Q: Which surface of the target, an SRPBCC domain-containing protein from Amycolatopsis, does this antibody Fv cover?

The target: MPYPPERLWAFLVSKEGAEIWLGPGAELPRERGAVYETANGTTGEIRSFHEGDRIRLTWRPKDWDHDSTMQVTVSGTGQKSTLRFHQEWLSGPEERAGQRAYWKDVTERVVAALAER

The starting heavy and light chains: VH: EVQLQESGPSLVKPSQTLSLTCSVTGDSIKKNIWSWIRKFPGNKLEYMGYIIGEGSTYYHPSLKSRISITRDTSKNQHYLQLSSVTTEDTATYYCANLSYGYWGEGTLVTVSA VL: DIVLTQSPATLSVTPGDSVSLSCRASQSVYEDLHWYQQKSHESPRLLIKYASVLMSGIPSRFSGSGSGTDFTLSINSVETEDFGMYFCQQDVTPPVTFGGGTKLEIK

Modelled complex:
């Protein structure tokens, strides 16, 4: 992304940014063990929060019968940054493909929102 | 409030199939990850595998040819089967939900002639 | 599989002593490292989640620290009910793995 990693991070942890990747109505907690729930029923807990670097959390959309773990990482130097979503504890290849498509869409929406600023 | 209880035979002969039941109260097994873990003499813990609410399973590769984890949601129970047992399968067997840290009391299974 | 190595294997102490139990991972588990206590004939009891989050109902003399590959469970002023087995567990990626355990026993 053609943005400093600090700017990308600031957006991701803002209310507007969190609503894109966590879901509508999300408020991203910073404390380990803090729970979240979105308006569309995604729930989870914060596992770790490293400011400017990475967040790990559990991730369970309302239609799922199990938790997964998700890591969002921001890296880069100068005027370039990389946004990465990594997910574990998915039930199989179909769920993996669906989540890959979901995070691709989220990434495009983040890019669009940052371009408007 | 959530309780797990293992049940089944405490003695199994070599080459037979070990069969255990986990009965869950206070929550539905239709959701979450439900695991089997065993503790060998000498206190070594081994993760055996899990079943999730929709019925998909994971088995540790070392057990994959001998293990089966199944469920009956109407009884709120899940089951462990381990075939072709040897004396090396002697252990205390636990069912657990590791996401919440809930474990059953465990049941000792001895494999002996 | 991620190997968790606990040390020491046995720790002999007098009630009132403060102790530290080590858990080392063969690769980074970030903060996805949890601590259990197990006494004879009891279910494992979750003490600490996410390296450092004390579970509700667990005495404040227990604490956890560490990140990545090196983790510590600390007990400040050991009480007689604290004797038993302690083990660490990771769930960063399948399969779940456990440490070999540390036995905390009375001197």
């Amino acid at each position: 992304m053609p943005y400093p990693p600090e700017r990308l991070w600031a957006f991701l942890v803002s209310k507007e940014g969190a609503e894109i990747w966590l879901g509508p109505g999300a408020e991203l907690p910073r404390e380990r063990g803090a729970v979240y729930e979105t308006a569309n029923g995604t729930t989870g807990e914060i596992r770790s929060f490293h400011e400017g670097d990475r967040i790990r959390l559990t991730w369970r959309p309302k239609d799922w019968d199990h938790d997964s773990t998700m890591q969002v990482t921001v890296s880069g130097t100068g005027q370039k940054s990389t946004l990465r979503f990594h997910q574990e504890w998915l039930s199989g290849p179909e769920e993996r493909a669906g989540q890959r498509a979901y995070w691709k869409d989220v990434t495009e929406r983040v890019v669009a929102a940052l371009a408007e600023r | 409030e959530v309780q797990l209880q293992e049940s089944g035979p405490s003695l199994v002969k070599p080459s037979q199939t070990l069969s255990l039941t986990c009965s869950v109260t206070g929550d539905s097994i239709k959701k979450n990850i439900w695991s089997w873990i065993r503790k060998f003499p000498g206190n070594k813990l081994e993760y055996m595998g899990y079943i999730i609410g929709e019925g998909s399973t994971y088995y540790h590769p070392s057990l994959k040819s001998r293990i089966s984890i199944t469920r009956d949601t109407s009884k709120n129970q899940h089951y462990l089967q381990l075939s072709s047992v040897t004396t090396e399968d002697t252990a205390t067997y636990y069912c657990a939900n590791l996401s919440y840290g809930y474990w059953g009391e465990g049941t000792l299974v001895t494999v002996s002639a | 599989d991620i190997v968790l190595t606990q040390s020491p294997a046995t720790l002999s102490v007098t009630p009132g002593d403060s102790v530290s139990l080590s858990c080392r991972a063969s690769q980074s588990v970030y903060e996805d490292l949890h601590w259990y206590q197990q006494k004879s004939h009891e279910s494992p009891r979750l003490l600490i989640k996410y390296a450092s989050v004390l579970m509700s109902g667990i005495p404040s003399r227990f604490s956890g620290s560490g990140s990545g590959t090196d983790f510590t469970l600390s007990i400040n002023s050991v009480e007689t009910e604290d004797f038993g087995m302690y083990f660490c567990q990771q769930d960063v990626t399948p399969p779940v793995t456990f440490g070999g355990g540390t036995k905390l026993e009375i001197k």

A: It covers an arginine-rich face of strands and the neighbouring loops. All structures and outcomes here are computed, by comparing predicted interfaces, and none is measured. Numbering is sequential along each chain. Each step modifies the template, meaning the best design so far.

Q: What would you expect from heavy lysine 31 to asparagine, heavy glycine 53 to serine and light threonine 93 to lysine?

A: Expect much weaker binding. In the template, heavy Lys31 lies against target Arg60 despite their like charges, heavy Gly53 grazes target Asp65, and light Thr93 hydrogen-bonds to target Glu88. The variant cannot be placed reliably, so the cause is unclear.

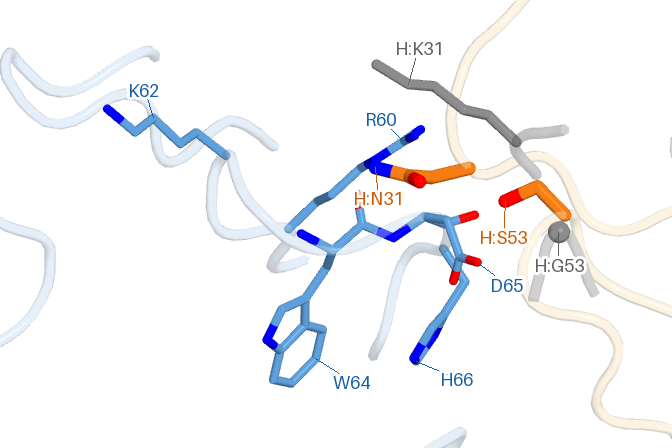
Heavy lysine 31 to asparagine and glycine 53 to serine, overlaid on the template's pose, with old side chains gray, new ones orange, and target residues including Arg60 and Asp65 blue. Each close-up shows one of several predicted models, with close polar atoms joined by dashes; the text counts only contacts that most of the models share.

Q: With heavy asparagine 32 to aspartate, light tyrosine 30 to tryptophan and light tyrosine 50 to glycine, would binding get stronger?

A: No, it is predicted to weaken. Heavy Asp32 turns a hydrogen bond with target Arg60 into a salt bridge but sits near the negative target Asp67. Light Trp30 keeps the packing against target Arg54, Arg56 and Gln71. Light Gly50 loses hydrogen bonds to target Arg32 and Glu45 and contact with target Gly33 and Arg47, while light Glu31 and Val53 stop leaning on target Arg32. These losses plausibly outweigh the new bridge.

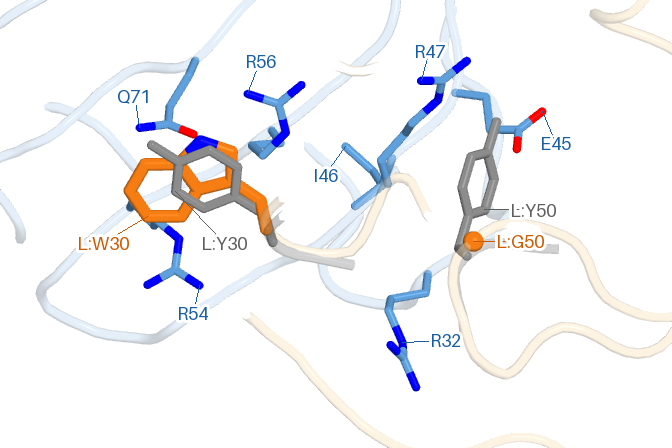
Light tyrosine 30 to tryptophan and tyrosine 50 to glycine, with target Arg32, Glu45, Arg47 and Arg54.

Q: Would heavy tyrosine 50 to arginine and light aspartate 91 to tyrosine leave binding unaffected?

A: No, predicted binding drops sharply, with no dependable pose. Heavy Tyr50 normally rests on target Trp89, while light Asp91 pairs with target Arg47 and makes a backbone hydrogen bond with that tryptophan. Losing either the aromatic contact or the charge pair could be responsible.

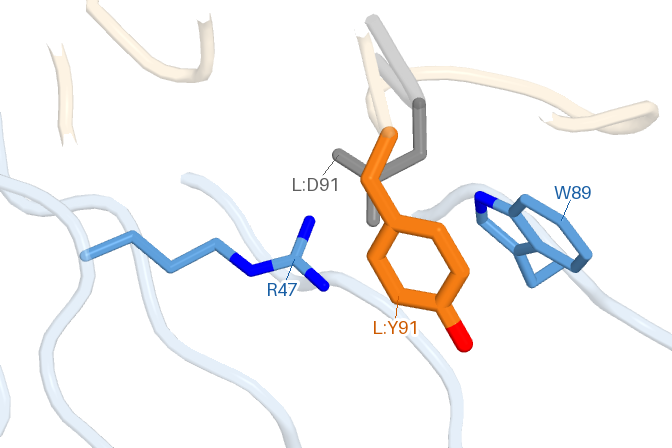
Light aspartate 91 to tyrosine, with target Arg47 and Trp89.

Q: Would I miss a better binder by skipping heavy asparagine 32 to glutamine, light glutamate 31 to tyrosine and light proline 94 to glutamine?

A: No, modelled binding declines steeply, and the new contacts are uncertain. Light Glu31 hydrogen-bonds to target Ser48 and His50 and forms a salt bridge with target Arg54, which tyrosine cannot do. Heavy Asn32 bonds to target Arg60 and light Pro94 meets target Trp89, so any of the replacements could contribute.

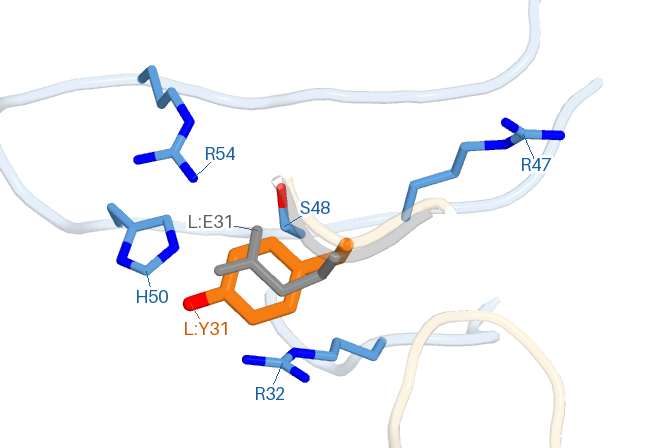
Light glutamate 31 to tyrosine, overlaid on the template's pose, with target Ser48, His50 and Arg54.

Q: Heavy glutamate 54 to phenylalanine with light aspartate 32 to arginine: good idea or bad?

A: Bad; computed binding falls a long way. Heavy Glu54 contacts target Asp65, and light Asp32 bridges target Arg47 and Arg56. No clear pose emerges, but placing an arginine beside those two probably turns attraction into repulsion.

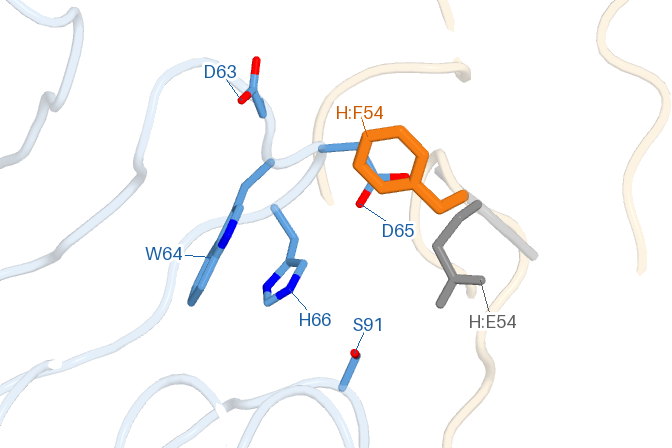
Heavy glutamate 54 to phenylalanine, overlaid on the template's pose, with target Asp65 and His66.

Q: Does it bind better with light tyrosine 50 to methionine, valine 92 to isoleucine and proline 94 to aspartate?

A: No, far worse in the prediction, with the placement unresolved. Methionine lacks the hydroxyl that light Tyr50 can offer target Glu45, and aspartate brings charge where light Pro94 meets target Trp89. Both may hurt. Light Val92 only skims the target, though its replacement could matter too.

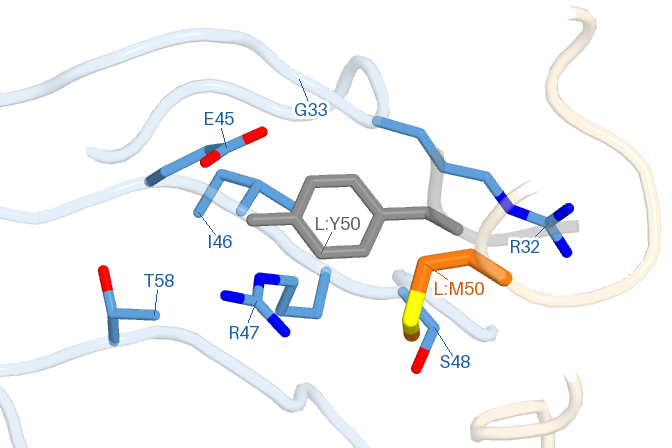
Light tyrosine 50 to methionine, with target Arg32, Glu45 and Arg47.

Q: What should I expect from light tyrosine 50 to serine and valine 92 to serine?

A: Expect much weaker binding, and no settled pose. Serine is probably too short to span target Gly33, Glu45 and Arg47 as light Tyr50 does. Yet the variant with glycine there keeps a pose, so losing the ring may not be the whole explanation.

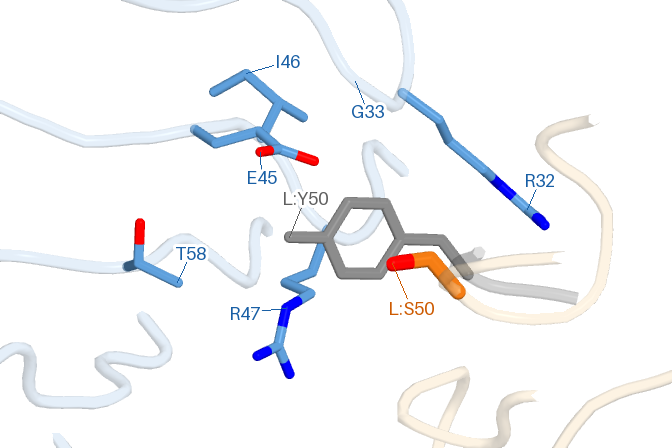
Light tyrosine 50 to serine, with target Gly33, Glu45 and Arg47.

Q: Would light tyrosine 30 to histidine, lysine 49 to tyrosine and tyrosine 50 to phenylalanine strengthen binding?

A: No, it is predicted to weaken greatly. Target Glu45 takes a salt bridge from light Lys49 and a hydrogen bond from light Tyr50, and presumably loses both. Histidine also offers less surface to target Arg54 and Arg56. Without a trustworthy pose, these remain inferences.

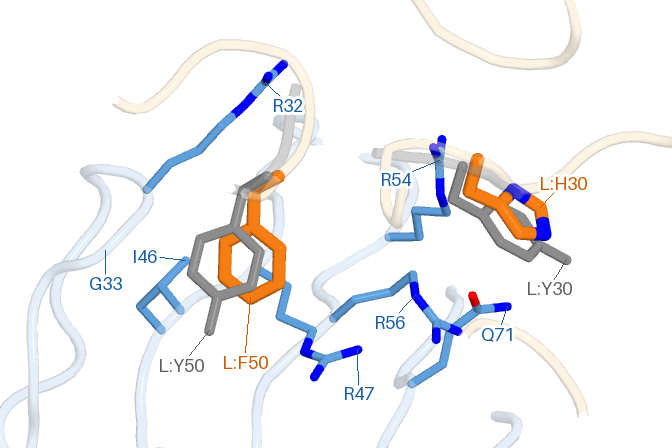
Light tyrosine 50 to phenylalanine and tyrosine 30 to histidine, overlaid on the template's pose, with target Arg47, Arg54 and Arg56.

Q: Is binding unaffected by heavy isoleucine 33 to alanine and isoleucine 52 to threonine?

A: No, predicted binding rises greatly, and this becomes the template. Heavy Ile33 brushes target His66, Asp67 and Trp89, whereas alanine brushes target Asp65 and His66. Heavy Thr52 keeps the contact with target His66 but gives up target Ser91.

Nearby, heavy Lys31 trades its charge conflict with target Arg60 for a backbone hydrogen bond, though heavy Asn32 loses its backbone bond to target Asp65. Light Tyr50 gains packing against target Arg32. Smaller side chains may let the loops settle better, but neither replacement can be credited alone.

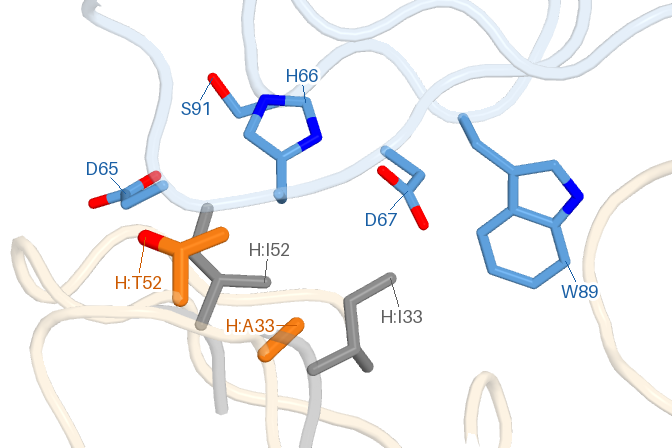
Heavy isoleucine 52 to threonine and isoleucine 33 to alanine, with target Asp65, His66 and Ser91.

Q: I'm tempted to pass over heavy threonine 52 to tyrosine with light valine 92 to asparagine. Would I miss a better binder?

A: No, expected binding declines severely, leaving no credible pose. Tyrosine may crowd target His66, where heavy Thr52 sits. Asparagine also makes light position 92 polar where valine lightly touches target Arg56, Glu88 and Trp89.

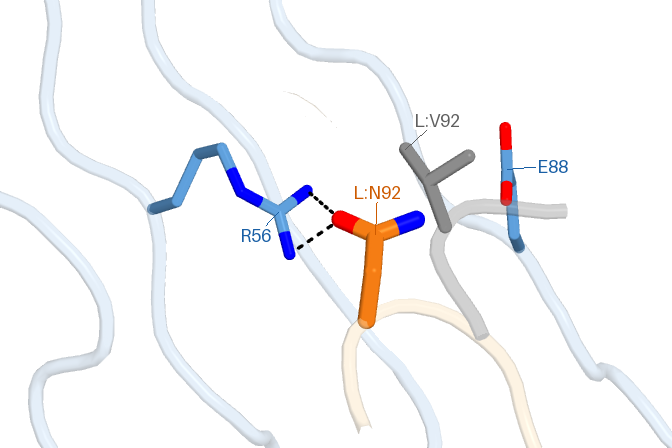
Light valine 92 to asparagine, with target Arg56 and Glu88.

Q: Heavy glutamate 54 to tyrosine and light lysine 49 to glutamine: good or bad for binding?

A: Bad; modelled binding drops heavily and the pose is uncertain. Heavy Glu54 has a backbone hydrogen bond and packing with target Asp65, despite their like charges. Any relief from removing that repulsion seems outweighed by the ring's bulk or by losing the bridge from light Lys49 to target Glu45.

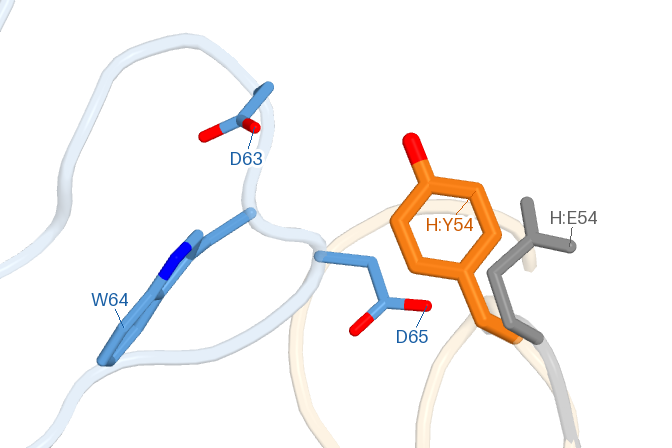
Heavy glutamate 54 to tyrosine, overlaid on the template's pose, with target Asp63, Trp64 and Asp65.

Q: Is binding better with heavy serine 99 to histidine, light threonine 93 to arginine and light valine 96 to alanine?

A: Yes, it is predicted to be better, and all three join the template. Heavy Ser99 hardly reaches target Asp67, while histidine lies against it and target Thr58. Light Arg93 exchanges a hydrogen bond with target Glu88 for packing. Light Ala96 largely withdraws from target Trp89, but heavy Tyr47 and light Asp91 now press against that ring. The gain may come from longer reach, this repacking, or both.

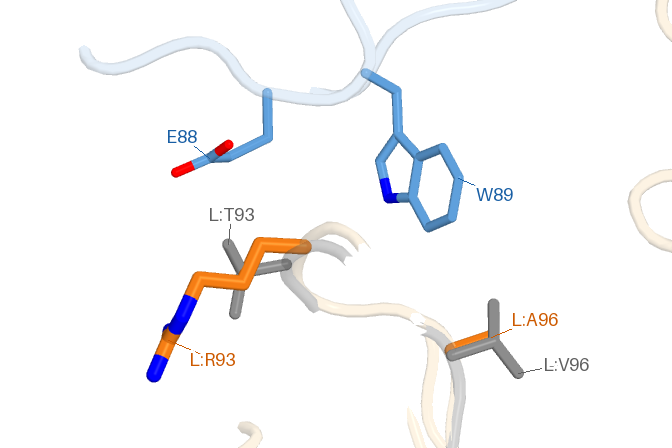
Light threonine 93 to arginine and valine 96 to alanine, with target Glu88 and Trp89.

Q: What would you expect from heavy lysine 31 to arginine, light glutamate 31 to aspartate and light arginine 93 to leucine?

A: Expect far weaker binding, with no reliable placement. Aspartate keeps the charge of light Glu31 but may fall short of target Ser48, His50 and Arg54. Leucine removes a positive charge beside target Glu88, and heavy Arg31 might disturb the backbone bond to target Arg60.

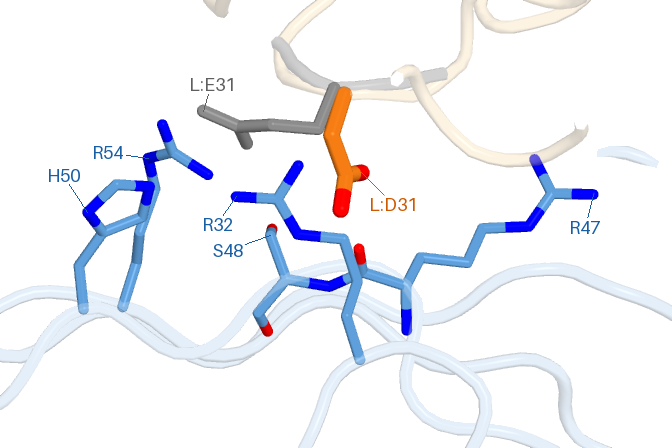
Light glutamate 31 to aspartate, overlaid on the template's pose, with target Ser48, His50 and Arg54.

Q: If the binder carried heavy asparagine 32 to histidine and light lysine 49 to asparagine, would binding strengthen?

A: No, computed binding weakens drastically, and the new contacts cannot be read. Histidine may not reproduce the hydrogen bond from heavy Asn32 to target Arg60, and a neutral light Asn49 cannot form a salt bridge with target Glu45.

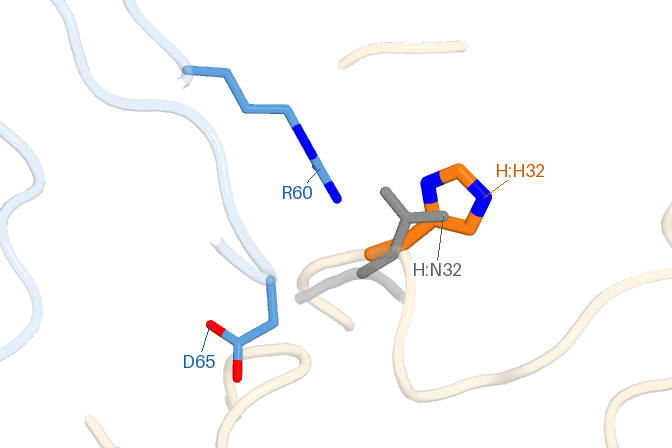
Heavy asparagine 32 to histidine, overlaid on the template's pose, with target Arg60 and Asp65.

Q: Would heavy tyrosine 100 to arginine and light valine 29 to isoleucine leave binding as it is?

A: No, predicted binding rises, and both enter the template. Heavy Tyr100 has no consistent contact, whereas arginine forms a salt bridge with target Asp67, albeit near the positive target Arg60. Light position 29 makes no lasting contact before or after, and light Val53 gains packing against target Gly33. The bridge is the likeliest explanation, though isoleucine could help indirectly.

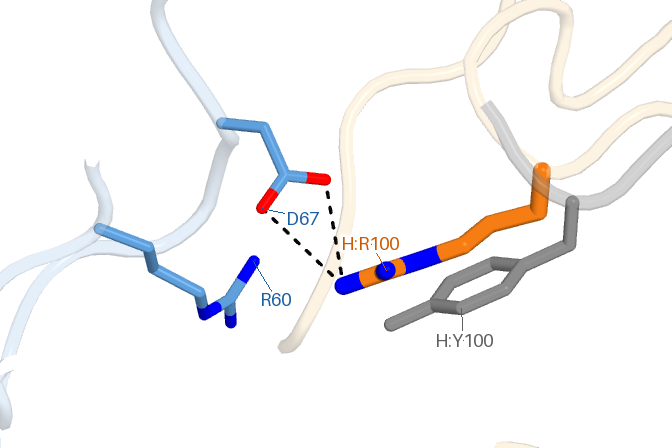
Heavy tyrosine 100 to arginine, with target Arg60 and Asp67.

Q: Would skipping light aspartate 32 to tyrosine, tyrosine 50 to aspartate and alanine 96 to glycine mean missing a better binder?

A: No, modelled binding is much poorer, with no convincing pose. The exchange takes an acid away from target Arg47 and Arg56 and puts one near target Glu45, probably mismatching both sites. Light Ala96 has only a faint contact with target Trp89 to lose.

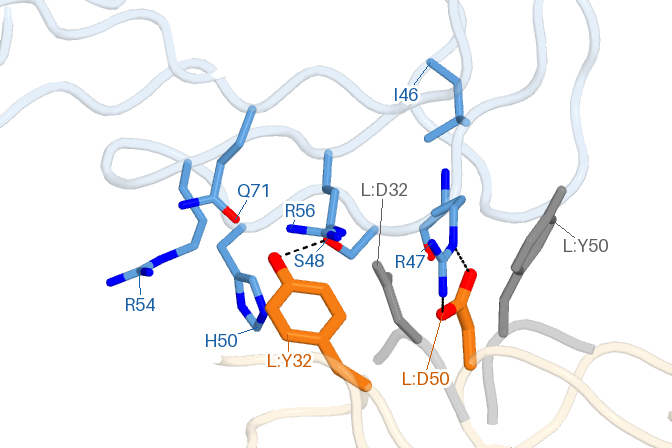
Light tyrosine 50 to aspartate and aspartate 32 to tyrosine, with target Arg47, Arg54 and Arg56.

Q: Which design comes out best overall?

A: The template carrying heavy Ala33, Thr52, His99 and Arg100 with light Ile29, Arg93 and Ala96. It is predicted to bind far better than the start, with a confidently modelled interface.

Its sequence: VH: EVQLQESGPSLVKPSQTLSLTCSVTGDSIKKNAWSWIRKFPGNKLEYMGYITGEGSTYYHPSLKSRISITRDTSKNQHYLQLSSVTTEDTATYYCANLHRGYWGEGTLVTVSA VL: DIVLTQSPATLSVTPGDSVSLSCRASQSIYEDLHWYQQKSHESPRLLIKYASVLMSGIPSRFSGSGSGTDFTLSINSVETEDFGMYFCQQDVRPPATFGGGTKLEIK

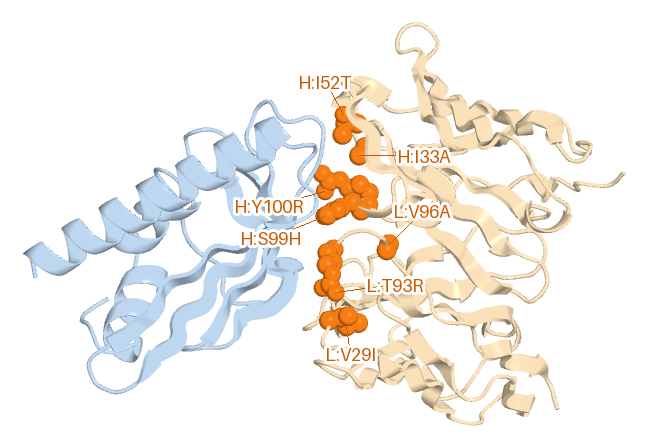
The final complex, with the target pale blue, the binder pale orange and side chains that differ from the start as orange spheres.

Q: So what does this target want from a binder?

A: The predictions favor acids at light Glu31, Asp32 and Asp91, facing target Arg47, Arg54 and Arg56, with light Lys49 and Tyr50 supplying a positive charge and a hydrogen bond to target Glu45. They favor rings around target Trp89, from heavy Tyr47, heavy Tyr50 and light Pro94. Along the target loop from Asp65 to Asp67, they prefer small side chains at heavy 33 and 52, with histidine and arginine at heavy 99 and 100 reaching target Asp67.

Because the replacements come in groups, individual preferences are inferred. On that basis, the predictions argue against removing or shortening those light-chain acids, replacing the partners of target Glu45, or putting bulky rings at heavy 52 and 54.